# A nanobody against an actinomycete DUF4143 domain

The target was a DUF4143 domain-containing protein from Actinomycetes, possibly represented here by a single domain. All structures and binding outcomes below are model predictions, and experiments might show otherwise.

Target sequence: MDVILENRQRQVVAIEVKAASTVRSDDFTGLRRVADRLGDDLIAGIVLYTGTSTLPFGDRMRAVPVSALWQL

Starting nanobody: QVQLQESGGGLVQAGGSLRLSCAASGGTSSIFADGWFRQAPGKEREFVAASIRSSGKTYYADSVRGRFTISRDNAKNTVYLEMNSLKPEDTAVYYCAAAVVREIDSGGLSLESFWGQGTQVTVSS

Here is the predicted structure of the unmutated complex.
């Protein structure tokens, strides 16, 4: 797991970093383990990648372009 | 309120090199990620490179991979973009950017973006 962000209410966003423009479901294996351990405390699992679209990969899981960090 | 200032742009011949600098001030301990973007005339601003501070991991657009390097000097609060093997299509205004975590709540992750004013890079053939 590359990054864990946590607030005072112990709510967590977990981030994996992938240096590729494509994402597969098995890129989320580590994030799904975190979701199993944390239950409702995990609010999002994110794979940051070099593609162009934010893509859903199931409950609370999505692939996000690294450029999108600056577009919000 | 992070403030960013780029420097190091200029005119260079194809095949040449430049190093851009991005000096950061004001609340820089909250920066999650540093990035470089560029905008050529008549085109949309495009991603060039990024570095995630906590992990040190880096990203590059395919068009610059192997030629450009993002790095940071913590003591100087400065992010660099080393540009080698420059091509005319690299001509653009280059912007440094910082992403700051503002909030994590049940609605997700909120980020705030800070941008420099830009530095011109011109690559002549």
């Amino acid at each position: 797991m590359d990054v864990i962000l946590e607030n005072r209410q112990r709510q967590v966003v977990a981030i994996e970093v992938k240096a590729a423009s494509t994402v597969r479901s098995d890129d989320f294996t580590g994030l799904r383990r975190v979701a199993d351990r944390l239950g409702d405390d995990l609010i999002a699992g994110i794979v940051l990648y070099t593609g162009t679209s934010t893509l859903p990969f199931g409950d609370r899981m999505r692939a996000v372009p690294v450029s999108a960090l600056w577009q919000l | 309120q992070v403030q960013l200032q780029e420097s190091g742009g200029g005119l260079v011949q194809a095949g040449g090199s430049l190093r851009l600098s991005c000096a950061a001030s004001g609340g820089t301990s909250s920066i999650f990620a540093d990035g470089w973007f560029r905008q050529a005339p008549g085109k949309e601003r495009e991603f060039v490179a990024a570095s995630i501070r906590s992990s040190g991991k880096t990203y590059y657009a395919d068009s610059v991979r192997g030629r450009f390097t993002i790095s940071r000097d913590n003591a100087k609060n400065t992010v660099y973009l080393e540009m080698n093997s420059l091509k005319p299509e690299d001509t653009a205004v280059y912007y440094c950017a910082a992403a700051v975590v503002r909030e994590i709540d049940s609605g997700g992750l909120s980020l705030e973006s800070f941008w420099g004013q830009g530095t011109q890079v011109t690559v002549s053939s």

Residues are numbered sequentially along each chain, without an antibody numbering scheme. The starting design gathered A33, F37, A50, A97, A99, S113 and W115 around the target's helical W70. Nearby, binder F32 lay against target V3, L5, I15 and L69. In CDR2, K57 formed a salt bridge with target D2, and Y59 rested on target V17, L48, Y49, T50 and V66. CDR3 reached across the target's strands through I104 and L109.

## 1. F32Y and Y59R

Variant F32Y/Y59R was predicted to be strongly affinity-lowering. In CDR1, Y32 kept target L5 and L69 but lost V3 and I15. In CDR2, R59 gave up the tyrosine's hydrogen bond to the target L48 backbone and most of its packing, turning toward target V17, K18 and A19. Both mutations brought polarity to largely nonpolar surfaces, and either could have been responsible. The baseline stood.

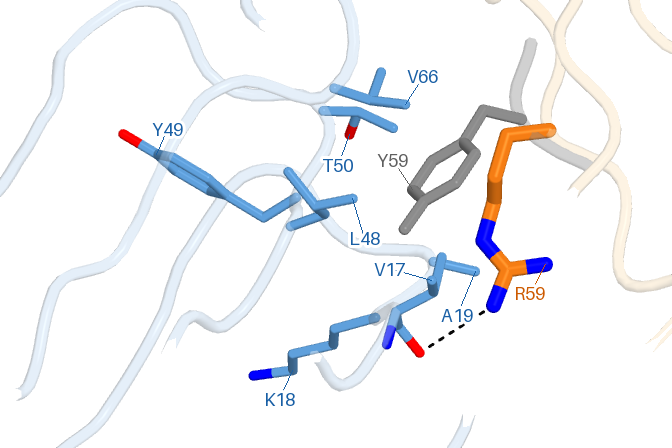
Y59R, with the old side chain gray, the new one orange, and target residues including V17, K18, L48 and V66 blue. Each close-up shows one of several predicted models, with close polar atoms joined by dashes; the text counts only contacts that most of the models share.

## 2. I104L

Due to I104L, the modelled interaction was severely undermined. In CDR3, isoleucine had touched target L5, E6 and N7 and made a backbone hydrogen bond to N7. Leucine found no stable contact, while binder E103 moved onto target N7 and R8. The altered branching apparently let the loop shift in this background. The mutation was dropped.

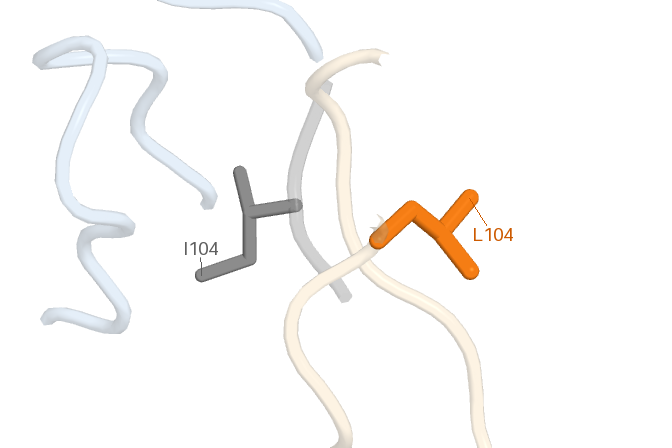
I104L, with the old binder laid onto the new pose and no target residue close enough to draw.

## 3. A98L

The predicted effect of A98L was that binding became neither stronger nor weaker. This CDR3 residue held target W70 through a backbone hydrogen bond, which leucine preserved without adding contacts of its own. A main-chain interaction can tolerate a different side chain, which may explain the indifference. Alanine was retained.

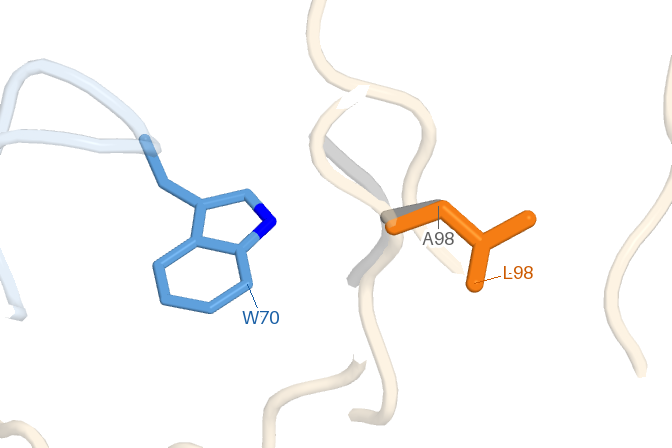
A98L beside target W70.

## 4. L111T

The L111T variant was predicted to bind the target better. In CDR3, leucine had simply rested against target L69. Threonine hydrogen-bonded to the L69 backbone and made two hydrogen bonds with target Q71, one through its own backbone. A small hydroxyl side chain appeared well suited to the polar groups at the end of the target helix. Binder I104 also gained target V12 and V13. This candidate became the baseline.

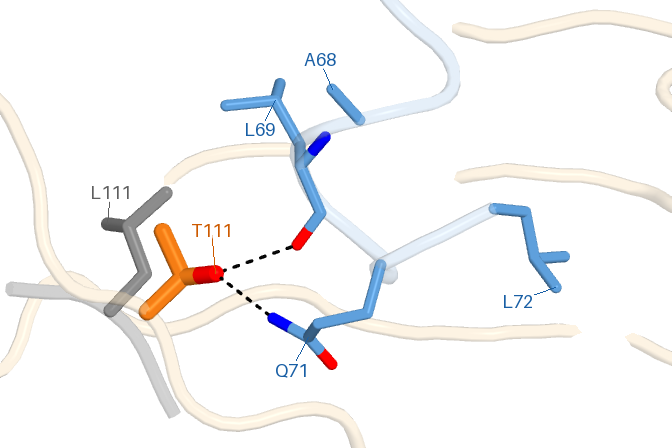
L111T with target A68, L69, Q71 and L72.

## 5. A99W

A99W was expected to make the binder bind far worse. The CDR3 alanine had fitted against target L69 and W70, whereas the tryptophan candidate could not be placed reliably on the target. There was plausibly too little room for an indole at the center of the interface. The baseline was unchanged.

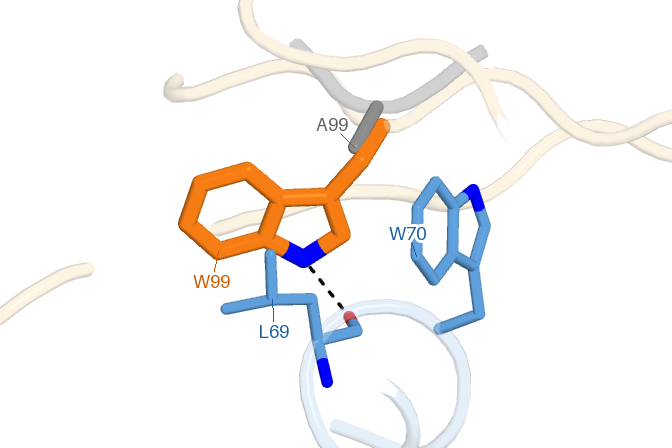
A99W with target L69 and W70.

## 6. S54R and A99L

Variant S54R/A99L was modelled as strongly affinity-lowering. In CDR2, S54 had grazed target D2 and V3, and arginine added a hydrogen bond to the target I4 backbone. L99 still touched target L69 and W70, but binder F32 lost L69, L109 lost target L5, and T111 lost its backbone bond to target Q71. Crowding at position 99 would fit the tryptophan result, although R54 may have contributed. Neither mutation was kept.

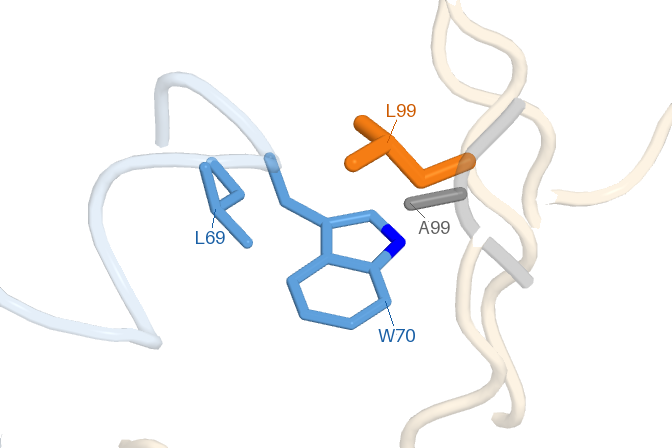
A99L with target L69 and W70.

## 7. I104L and S106P

Due to I104L and S106P together, the predicted interaction was reinforced. This time L104 stayed on target L5, E6, N7 and V13, though without isoleucine's V12 contact or backbone bond to N7. Also in CDR3, S106 had only brushed target I43 and R62, while P106 made a backbone hydrogen bond to R62. Proline may have steadied the loop, but T111 was also new since candidate 2, so the cause of leucine's different behavior remained open. Both mutations entered the baseline.

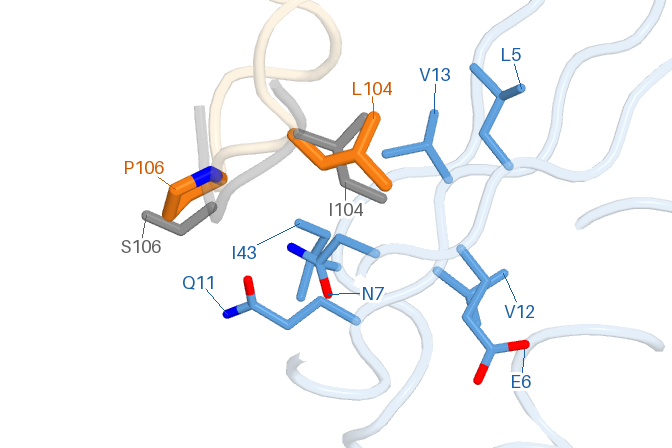
I104L and S106P with target residues including L5, N7, V13 and I43.

## 8. D105V

The predicted effect of D105V was stronger binding. The CDR3 aspartate had lain at the edge of target I43, and valine lightly touched target V13, I43 and A44. No firm contact appeared, but removing a charge beside this nonpolar patch may have reduced the cost of displacing water. V105 was carried forward.

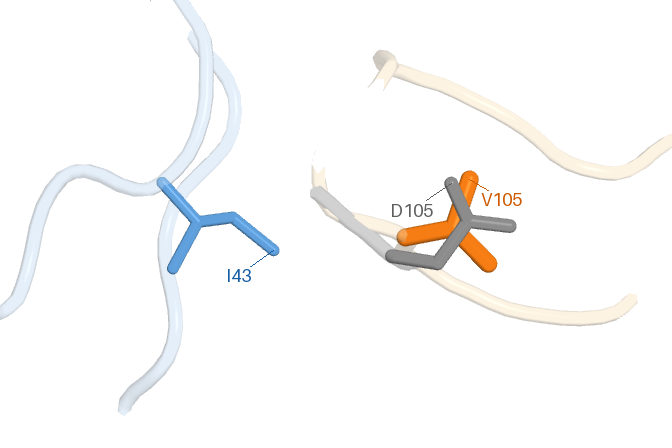
D105V beside target I43.

## 9. F32D

The F32D variant was computed to bind the target worse. Phenylalanine had covered target V3, L5 and L69, while aspartate held no lasting contact. Binder G107 also lost a backbone hydrogen bond to target R62. A short, charged side chain was presumably a poor substitute for a ring on this hydrophobic surface. F32 stayed.

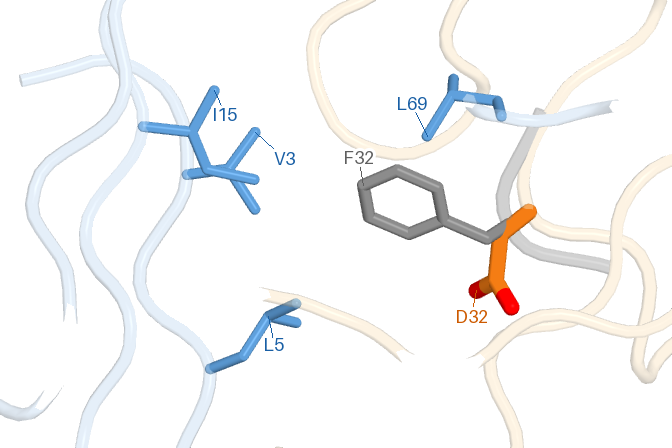
F32D with target V3, L5, I15 and L69.

## 10. V105G and L109F

V105G with L109F was expected to weaken the binder's hold. G105 retained only a glancing contact with target I43. In CDR3, L109 had met target L5 and V13; phenylalanine kept L5 and exchanged V13 for I15, I46 and L69, while binder F32 lost target V3. The larger ring may have disturbed its neighbor, or glycine may have loosened the loop. The pair was discarded.

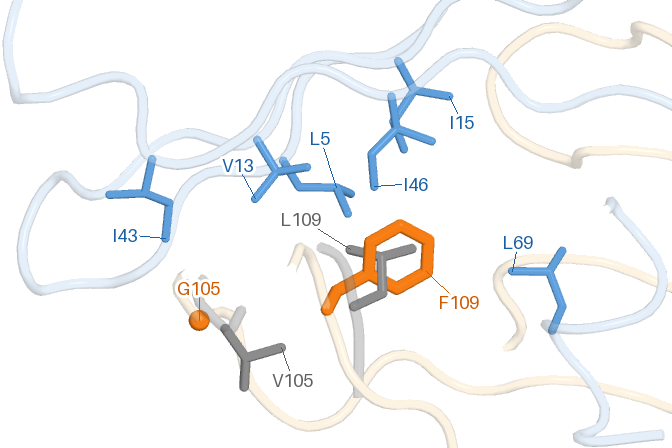
L109F and V105G with target residues including L5, V13, I15, I43 and L69.

## 11. F32Y and L109M

Variant F32Y/L109M was predicted to be sharply affinity-lowering. Y32 again kept target L5 and L69 but missed V3, and M109 kept target L5 while trading V13 for I15. Binder G107 lost its bond to target R62. Both Y32 candidates had fared badly, suggesting an unwelcome hydroxyl, but tyrosine was never tested alone. The baseline remained.

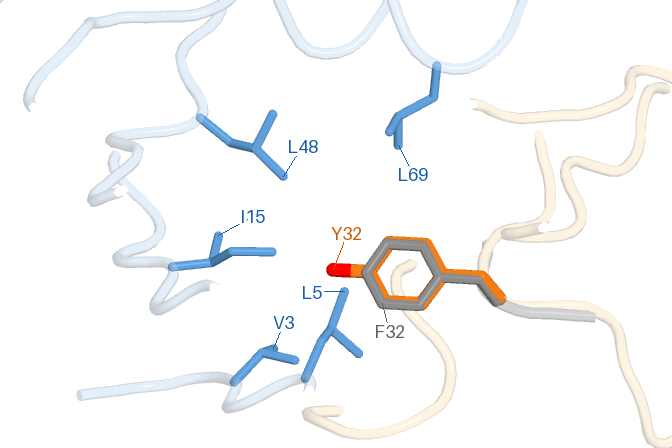
F32Y with target V3, L5, I15, L48 and L69.

## 12. R53V and P106S

With R53V and P106S, the modelled interaction was essentially undisturbed. Neither arginine nor valine at CDR2 position 53 engaged the target consistently. P106 by now only skimmed target I43, A44 and R62, and serine still skimmed the first two. Proline therefore seemed dispensable here, unless the two mutations offset each other. Neither was adopted.

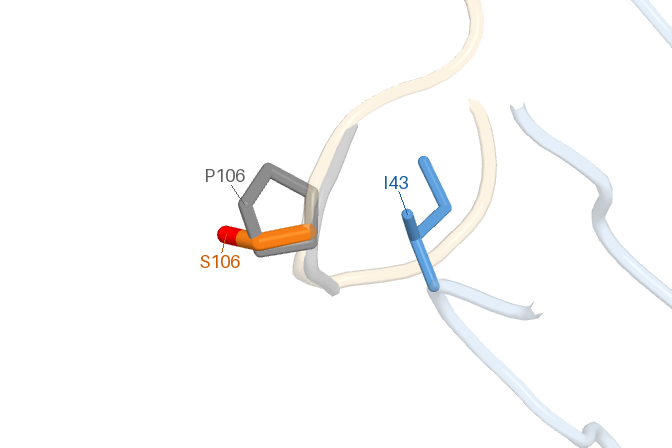
P106S beside target I43.

## 13. T111V and S113I

The predicted effect of T111V with S113I was much weaker binding. Valine, shaped like threonine but lacking its hydroxyl, lost all the hydrogen bonds to target L69 and Q71. In CDR3, I113 still lay against target W70 but lacked serine's bond to Q71. Binder A98 also lost its bond to W70. The result supported a polar contact at the helix end, without separating the two mutations. Both hydroxyl residues were retained.

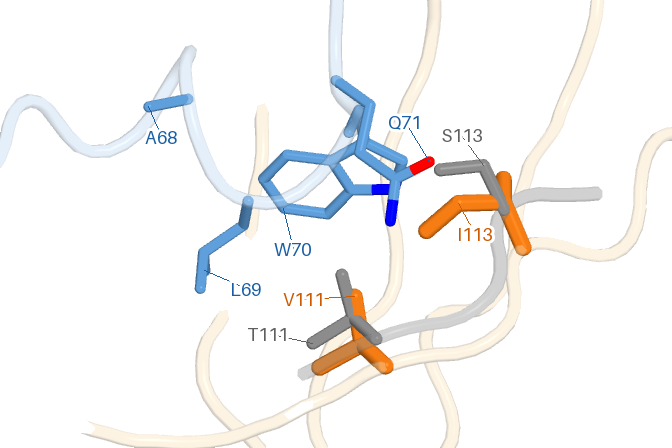
T111V and S113I with target A68, L69, W70 and Q71.

## 14. L104P

The L104P variant was predicted to bind the target far worse. Proline touched the same target residues as leucine, L5, E6, N7 and V13, and even added a backbone hydrogen bond to N7, so local contacts did not explain the decline. Its ring may have strained the loop: binder F32 lost target L5, and S113 switched its hydrogen bond from target Q71 to the W70 backbone. L104 stayed.

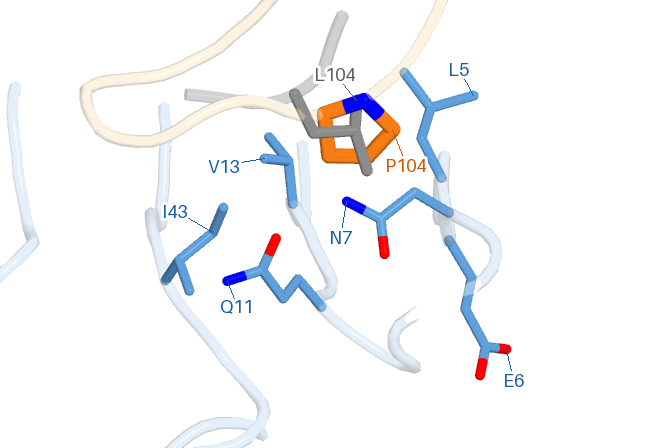
L104P with target residues including L5, E6, N7 and V13.

## 15. S54F

S54F was expected to make the binder bind worse. Serine had just reached target V3, while phenylalanine settled on nothing, and binder F32 lost its own contact with V3. The added bulk may have disturbed this edge of the interface without supplying packing in return. Serine was kept.

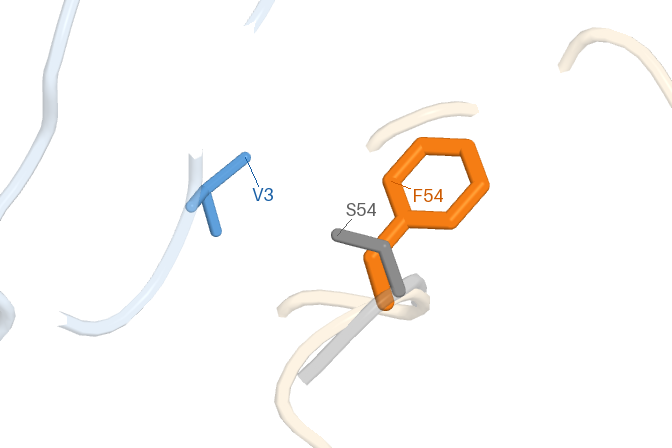
S54F near target V3.

## 16. V101R

Variant V101R was predicted to be roughly affinity-preserving. The CDR3 valine had lightly touched target L5, whereas arginine hydrogen-bonded to the target E6 backbone. Meanwhile binder F32 lost target V3 and L109 lost target V13, so gain and loss may have canceled. The baseline was left as it was.

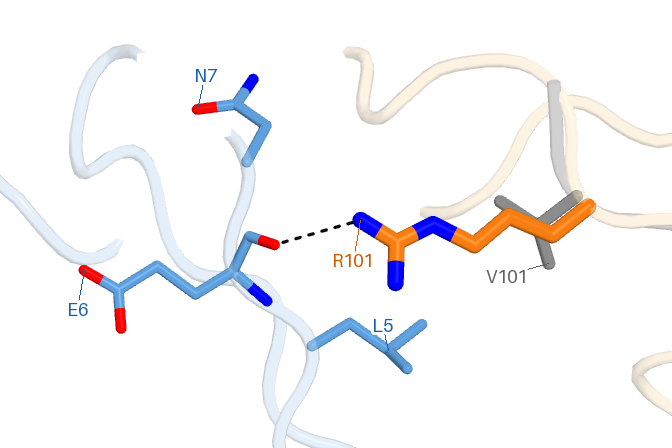
V101R with target L5, E6 and N7.

## What the target favored

The best design was candidate 8, carrying I104L, D105V, S106P and L111T. It had a confidently modelled interface and was predicted to bind far better than the starting nanobody.

Final nanobody: QVQLQESGGGLVQAGGSLRLSCAASGGTSSIFADGWFRQAPGKEREFVAASIRSSGKTYYADSVRGRFTISRDNAKNTVYLEMNSLKPEDTAVYYCAAAVVRELVPGGLSTESFWGQGTQVTVSS

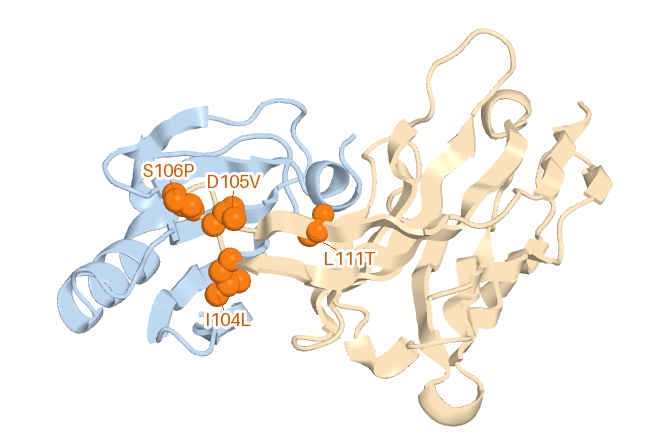
The final complex, with the target pale blue, the binder pale orange, and side chains that differ from the start as orange spheres.

The predictions favored a close fit around target W70, with a small alanine at binder position 99. Binder F37 and W115 flanked that tryptophan, though neither was varied. At the helix end, the preferred arrangement was threonine at binder 111 and serine at 113, offering hydrogen bonds to target Q71 and, from T111, the L69 backbone.

On the target's hydrophobic face, the predictions favored binder F32 over V3, L5 and L69, with L109 on L5 and V13. Binder position 104 accepted isoleucine or, in the later background, leucine, and position 105 did better with valine than aspartate. Binder Y59 kept its broad footprint around target L48, although its only replacement came paired with another mutation. Binder positions 53, 98, 101 and 106 appeared more tolerant.

The changes to avoid, on these predictions, were bulk at binder 99 or 54, polarity at 32, proline at 104, and removal of the hydroxyls at 111 and 113 together. Extra contacts were of little apparent value when they came with the loss of packing nearby.